User: The target is a DUF2120 domain-containing protein from Methanobacteriales.

Target sequence: MKLHRIAGEIMGFFEAFEGSRPALDSREILIVRGMSRKRMNAEDMSRELDSLIEHLGATELDLLSEEGAALIGVMDEQIRSCVEVGTETDIGGIHRLKESLEDMNFSVDYRLCMADETGLFVVLYRDRSGVGPCFVEAVVSDLSE

Starting minibinder: SPKTEEERLTEMIEKVKEMIEKLERKLRRLKGEANKKRRDITRSVIAILKKYLKMYQRQRAEVRRRQ

This is the structural model for those sequences.
């Protein structure tokens, strides 16, 4: 319930609607995807992400820092522990998600942050042509016991 | 080749211990008021890693007990 509430707050902030069920839905970690109704170019995406962090009262971590890498490692293990052998096709970790979007030639921006024992990895991406909608992906992780 | 559950957990435990050691060294270098925010973040992440270390150690002990 906490994870779904926070994910809903994130999706609401971007005026995004979910086109399908969550990509991953467990007690420890939730991954949701949506399509934003907001018009956002690349500069807008960066500002909107900064505004989201402020709105949530979250603390941003540098993805390239040792702290960021450690948090990503925890979240990736939560993803792996939820994926049973042979049940999902290709649910990779956060690093794999980031690489996949970049390989698909999207304009991508993202933030890693923490709020009240919750880890957040939020991605905005759009076609590099600049035509079409902006998409939101949120990885919401319960870091408490 | 597939790894046993015990081998996987041992690898995870070793990785987490290494991350904790690196962050604890960083924490000792972060001195003064200008680094207070950096220390707070580092402490929070270390705390999270220590919870996960305990969890993995418990899981490995359970696997060993069943063997």
């Amino acid at each position: 319930m906490k994870l779904h509430r926070i994910a809903g707050e994130i999706m609401g902030f971007f005026e995004a609607f979910e086109g399908s069920r969550p990509a991953l839905d467990s007690r420890e970690i939730l991954i949701v995807r949506g399509m934003s109704r907001k018009r956002m170019n690349a500069e807008d995406m960066s500002r909107e992400l900064d505004s989201l962090i402020e709105h949530l009262g979250a603390t941003e971590l540098d993805l390239l820092s040792e702290e960021g890498a450690a948090l990503i490692g925890v979240m990736d293990e939560q993803i792996r522990s939820c994926v049973e052998v042979g049940t999902e096709t290709d649910i990779g970790g956060i690093h794999r998600l980031k690489e996949s979007l970049e390989d698909m030639n999207f304009s991508v921006d993202y933030r890693l942050c923490m709020a009240d024992e919750t880890g957040l990895f939020v991605v905005l991406y759009r076609d590099r042509s600049g035509v079409g909608p902006c998409f939101v992906e949120a990885v919401v992780s319960d870091l408490s016991e | 080749s597939p790894k046993t559950e015990e081998e996987r957990l041992t690898e995870m435990i070793e990785k987490v211990k290494e991350m904790i050691e690196k962050l604890e060294r960083k924490l000792r270098r972060l001195k003064g008021e200008a680094n207070k925010k950096r220390r707070d973040i580092t402490r929070s992440v270390i705390a999270i890693l220590k919870k996960y270390l305990k969890m993995y150690q418990r899981q490995r002990a359970e696997v060993r007990r069943r063997q």

Advisor: Every structure here is computed, and each effect on binding reflects a prediction model's judgment of the interface, not a measurement.

User: What happens when the binder's Lys26 goes to Leu and Leu49 to His?

Advisor: The pair is predicted to be damaging, and the model cannot place the variant reliably. Lys26, on binder helix 1, forms a salt bridge with target Glu67, which leucine cannot do. Leu49, on helix 2, rests against target Ala70, where a polar ring may fit poorly. Either mutation could be responsible.

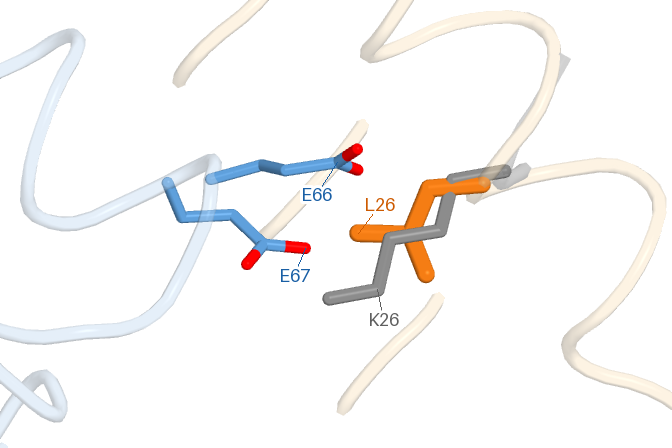
Lys26 to Leu near target Glu66 and Glu67, overlaid on the earlier pose, with the old side chain gray, the new one orange and target residues blue. The close-ups each come from a single predicted structure, whose polar contacts are dashed; the discussion ignores those that don't recur across predictions.

User: Back on the starting design, how about Lys22 to Arg, Thr42 to Ile and Ile48 to Met?

Advisor: This step comes out behind in the prediction, with no dependable pose. Lys22 on helix 1 only grazes target Glu66. On helix 2, Thr42 hydrogen-bonds to target Glu67 and Ile48 leans on target Leu143. Losing the threonine hydroxyl is one plausible cost.

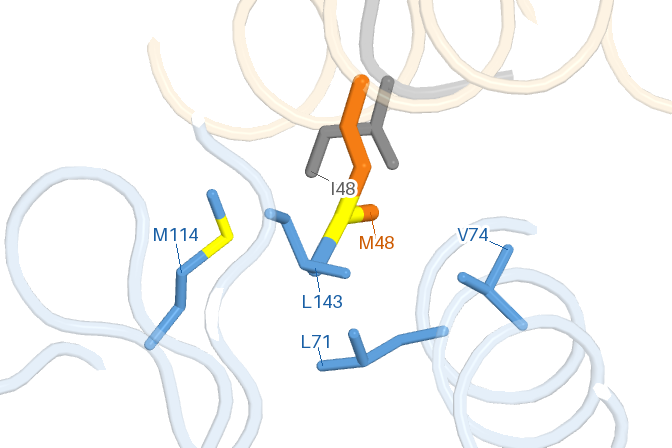
Ile48 to Met, with target Leu71, Val74, Met114 and Leu143.

User: And Ser44 to Arg with Gln59 to Arg, both on helix 2?

Advisor: They are predicted to be strongly advantageous, giving the best design so far. Ser44 hardly reaches target Met114, whereas Arg44 lies against it and hydrogen-bonds to target Thr59. Gln59 has no consistent partner, but Arg59 forms a salt bridge with target Glu28. Long, positive side chains seem to suit this acidic surface, though the credit cannot be divided.

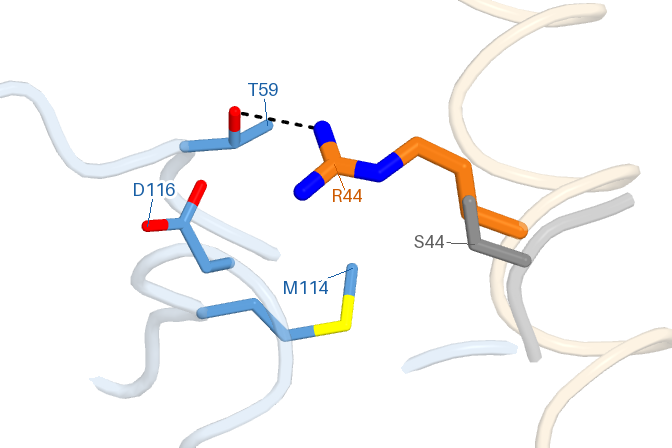
Ser44 to Arg, with target Thr59, Met114 and Asp116.

User: Keeping those, what about Arg8 to Lys and Tyr52 to Met?

Advisor: That is far inferior by the score, and the pose becomes uncertain. Arg8, on helix 1, has no stable contact in the best design so far. Tyr52, on helix 2, nestles against target Val74 and Leu143 and hydrogen-bonds to Gln78 and the Asp142 backbone. Flexible methionine may be a poor substitute for its ring.

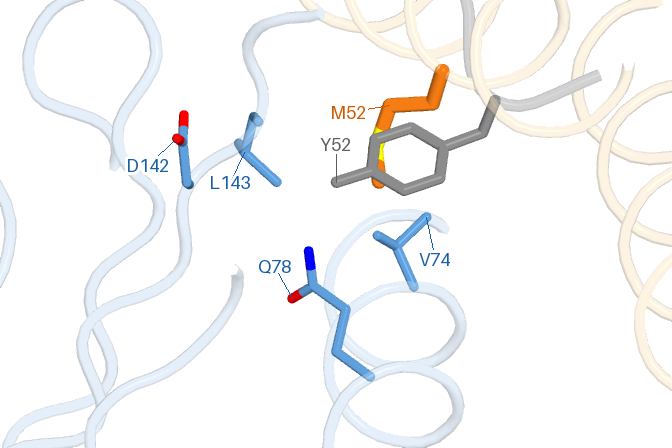
Tyr52 to Met, with target Val74, Gln78, Asp142 and Leu143.

User: Suppose Arg8 to Lys comes with Ile48 to Tyr and Leu49 to Lys.

Advisor: The prediction is strongly deleterious, without a trustworthy pose. Ile48 and Leu49 make nonpolar contacts with target Leu143 and Ala70, respectively. Tyrosine may crowd the first site, and lysine may bury a charge in the second.

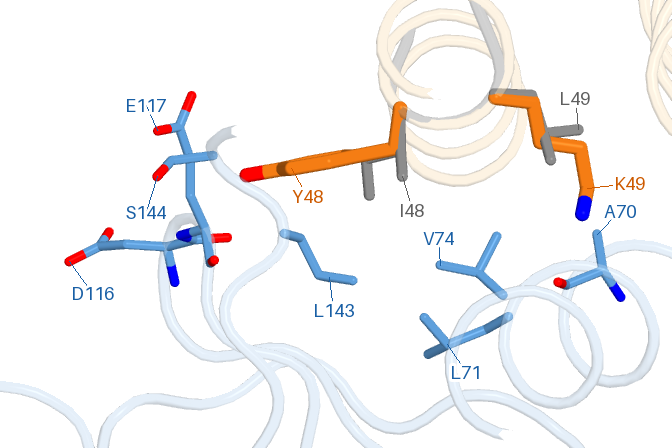
Ile48 to Tyr and Leu49 to Lys, overlaid on the earlier pose, near target Ala70, Val74 and Leu143.

User: What of Leu23 to Ile, Ile41 to Leu and Tyr52 to His?

Advisor: These come out far behind, and the model finds no convincing placement. Leu23 on helix 1 sits against target Glu66 and Glu67, and Ile41 on helix 2 against Thr59 and Glu67. Both swaps shift a branch point, while histidine offers target Val74 and Leu143 a smaller, more polar ring. Any of them could matter.

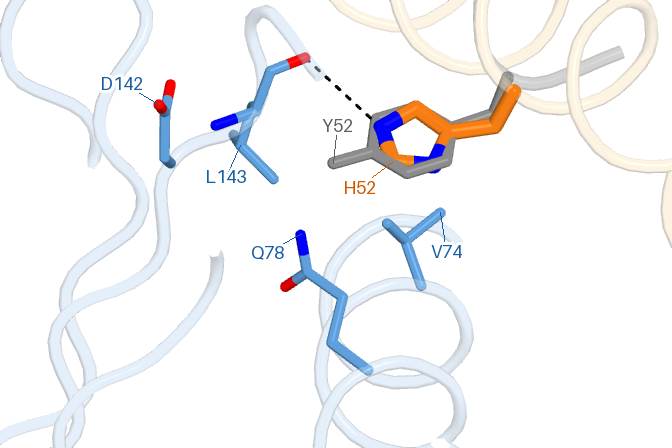
Tyr52 to His, with target Val74, Gln78, Asp142 and Leu143.

User: And Tyr52 to Phe alone?

Advisor: It is predicted to be beneficial and becomes the best design so far. Phe52 gives up the hydrogen bonds to target Gln78 and Asp142, keeps its contacts with Val74 and Leu143, and also touches Glu145. The site appears to favor a nonpolar ring, perhaps because those bonds do not repay the cost of taking a hydroxyl out of water.

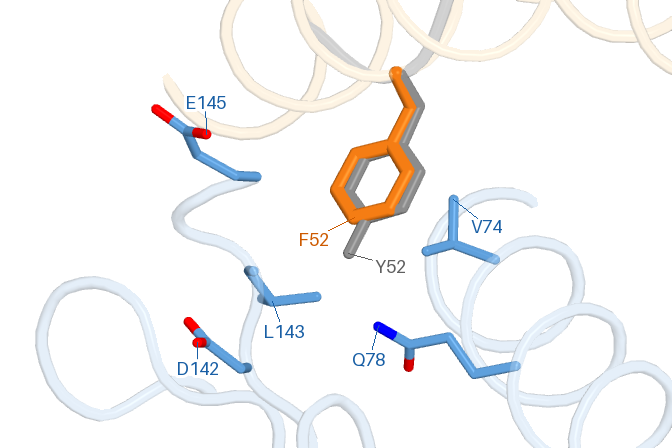
Tyr52 to Phe, with target Val74, Gln78, Asp142, Leu143 and Glu145.

User: With Phe52 in place, how do Met19 to Gln and Arg44 to Asn fare?

Advisor: They are inferior by the score. On helix 1, Gln19 still meets target Ala70, but brings a polar amide to a nonpolar spot. Asn44 keeps the contact with target Met114 and loses the hydrogen bond to Thr59, probably for lack of reach. Both could contribute.

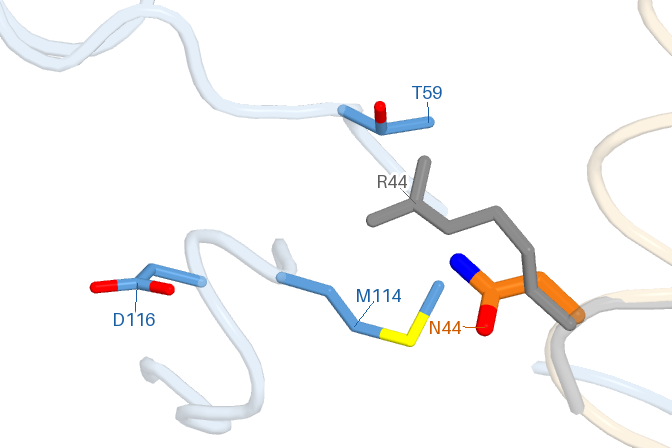
Arg44 to Asn, with target Thr59, Met114 and Asp116.

User: What about Arg44 to Ala and Tyr56 to Val?

Advisor: The predicted damage is large, and no reliable pose emerges. Alanine cannot reproduce Arg44's hydrogen bond to target Thr59 or cover Met114 as fully. Tyr56, on helix 2, lies against target Glu77, which valine may be too short to reach.

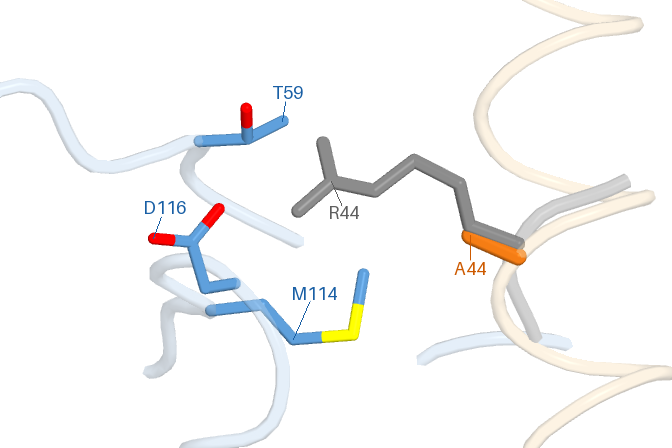
Arg44 to Ala, with target Thr59, Met114 and Asp116.

User: Consider Lys26 to Asn, Leu49 to Ile and Phe52 to Tyr.

Advisor: This combination falls far behind in the prediction, and the binder shifts. Asn26 touches target Glu66 but lacks lysine's salt bridges to Glu66 and Glu67. Residue 49 moves from target Ala70 to Val74, and Tyr52 trades the phenylalanine's contacts for packing and a hydrogen bond at target Gln78.

Elsewhere, binder Leu23 moves from target Glu67 to Ala70, and binder Thr42 and Arg44 lose their hydrogen bonds. A new salt bridge from binder Arg38 to target Glu67 apparently does not compensate.

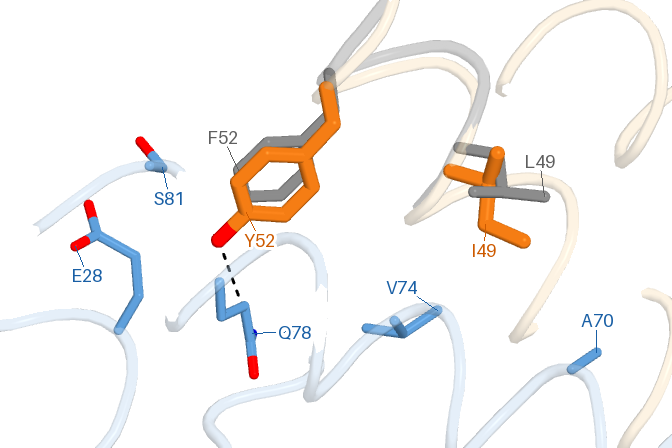
Phe52 to Tyr and Leu49 to Ile, with the old binder overlaid on the new pose, near target Ala70, Val74 and Gln78.

User: How about Arg8 to Lys, Ile48 to Val and Leu49 to Phe?

Advisor: They are predicted to be strongly deleterious, leaving the pose unresolved. In the best design so far, Arg8 forms salt bridges with target Glu77 and Glu84 and lies against Arg80 despite their like charges. Lysine may not span that group, Val48 offers target Leu143 less surface, and Phe49 may crowd target Ala70.

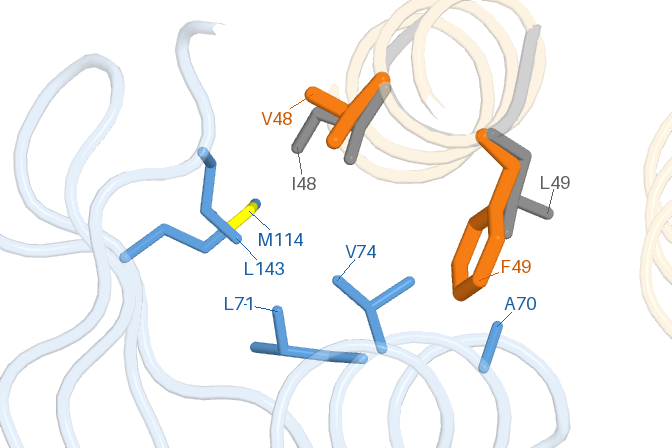
Ile48 to Val and Leu49 to Phe, overlaid on the earlier pose, near target Ala70, Val74 and Leu143.

User: And Arg8 to Ala, Met19 to Lys and Lys26 to Ala, all on helix 1?

Advisor: The variant is far inferior by the score and has no credible placement. The alanines remove the charges that pair with target Glu77 and Glu84 at one end and Glu66 and Glu67 at the other. Lys19 also puts a charge where methionine covers target Ala70. Their separate costs are unknown.

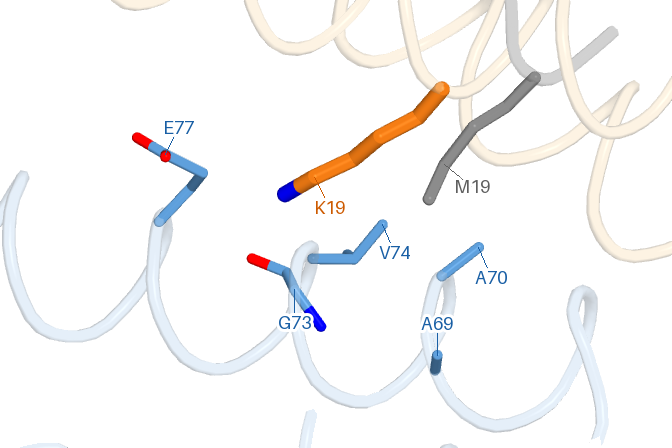
Met19 to Lys, with target Ala69, Ala70, Gly73, Val74 and Glu77.

User: What does Arg8 to Lys do with Phe52 to Tyr?

Advisor: Together they are predicted to be very damaging. Lys8 only brushes target Glu84 and makes neither salt bridge, so charge alone seems insufficient. Tyr52 keeps target Val74 and hydrogen-bonds to Gln78, but loses Leu143 and Glu145. That fits the earlier preference for phenylalanine, though both mutations may contribute.

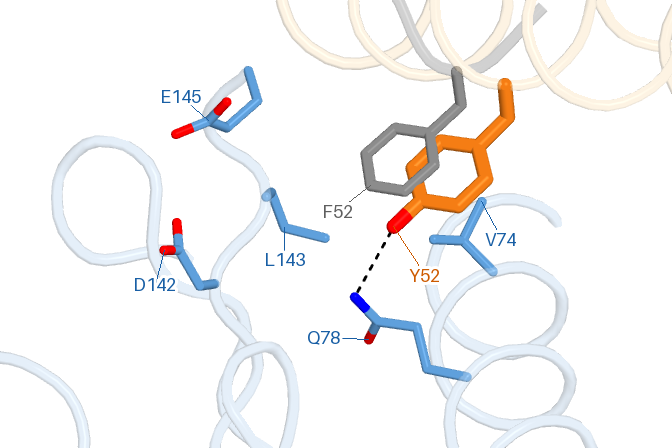
Phe52 to Tyr, with target Val74, Gln78, Asp142, Leu143 and Glu145.

User: What about Lys26 to Arg and Ile48 to Thr?

Advisor: The prediction puts them far behind, with an uncertain pose. Arg26 retains the charge facing target Glu66 and Glu67, although its shape differs. Thr48 brings a smaller, polar side chain to target Leu143, which looks the likelier problem but is not isolated.

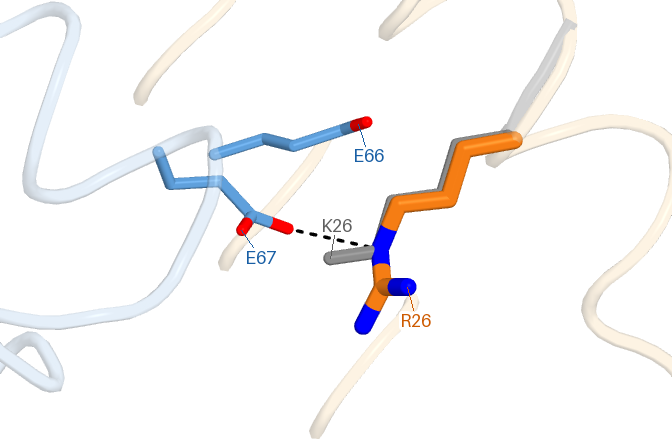
Lys26 to Arg, with target Glu66 and Glu67.

User: And Leu23 to Lys by itself?

Advisor: It is predicted to be strongly deleterious, and the model no longer settles on a pose. Lysine might seem a natural partner for target Glu66 and Glu67, but Leu23 packs against them, presumably along their nonpolar portions. This position appears to need hydrophobic shape more than an opposite charge.

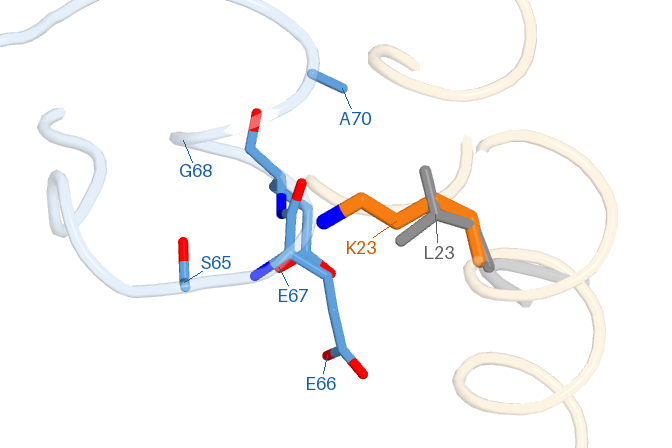
Leu23 to Lys, overlaid on the earlier pose, near target Glu66, Glu67 and Ala70.

User: How does Arg8 to Val do alone?

Advisor: It is far inferior by the score. Val8 loses the salt bridges to target Glu77 and Glu84 and merely skims Arg80. Binder Tyr56 also leaves target Glu77, while binder Thr42 gains packing against Glu67. Arginine's reach and charge seem to help hold this end of the binder, although valine's poor fit in helices could also matter.

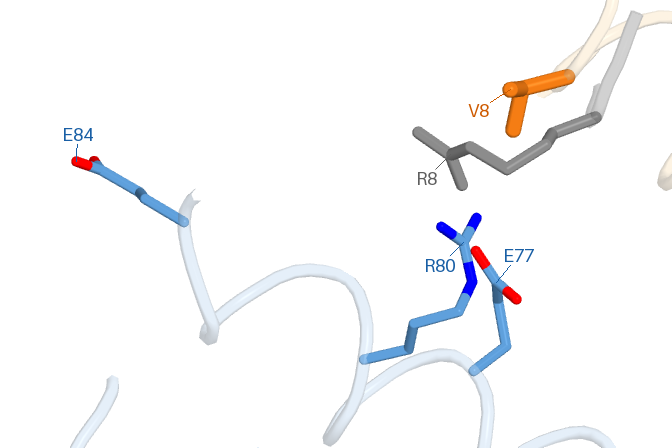
Arg8 to Val, with target Glu77, Arg80 and Glu84.

User: What about Lys15 to Trp, Lys54 to Arg and Val63 to Ala?

Advisor: These come out ahead in the prediction and are kept. Lys15 on helix 1 has no lasting contact, whereas Trp15 lies across target Ala69, Ala70 and Gly73. Such small residues leave room on the target helix for a broad ring. Positions 54 and 63, on binder helix 2, make no persistent target contact before or after. Tryptophan is therefore the likeliest contributor, though it is not tested alone.

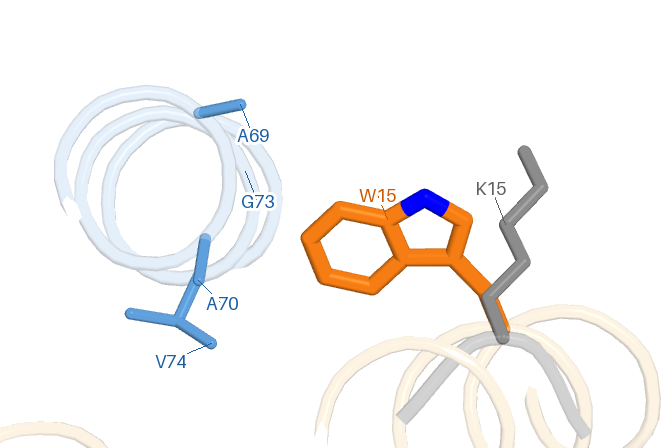
Lys15 to Trp, with target Ala69, Ala70, Gly73 and Val74.

User: Which design is best overall?

Advisor: The one just described, which is far superior to the start by the score and has a confidently predicted interface. It carries Lys15 to Trp, Ser44 to Arg, Tyr52 to Phe, Lys54 to Arg, Gln59 to Arg and Val63 to Ala.

Final sequence: SPKTEEERLTEMIEWVKEMIEKLERKLRRLKGEANKKRRDITRRVIAILKKFLRMYQRRRAEARRRQ

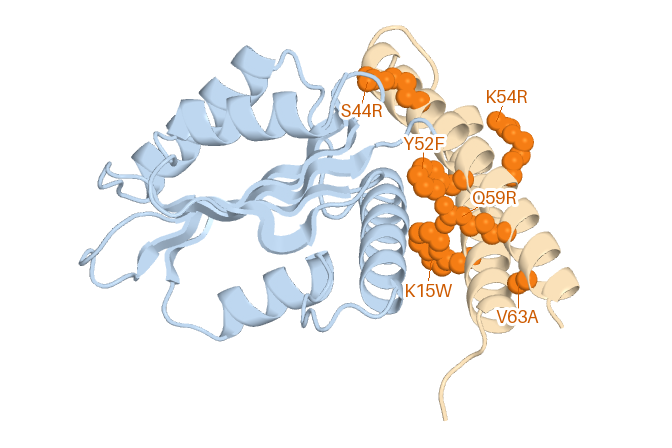
The final complex, with the target pale blue, the binder pale orange and side chains that differ from the start as orange spheres.

User: So what does this target want from a binder?

Advisor: The predictions favor a nonpolar center. Binder Trp15, Met19 and Leu49 cover the area around target Ala70, while Met12, Ile48 and Phe52 meet target Val74 or Leu143. Binder Leu23, Ile41 and Val45 pack around target Glu67, which also takes a hydrogen bond from Thr42.

Around that center, they favor long, positive side chains: binder Lys26 for target Glu66 and Glu67, Arg44 for Thr59 and Met114, Lys51 for Glu117, Arg58 for Glu145 and Arg59 for Glu28. Binder Arg8 seems worth keeping, although its salt bridges vary between models and are absent from the final one.

The clearest things to avoid are lysine at binder position 23, valine at 8 and a hydroxyl on the ring at 52. Changing Ile48 or Leu49, or shortening Lys26 or Arg44, also looks unfavorable, but that evidence comes only from combined mutations.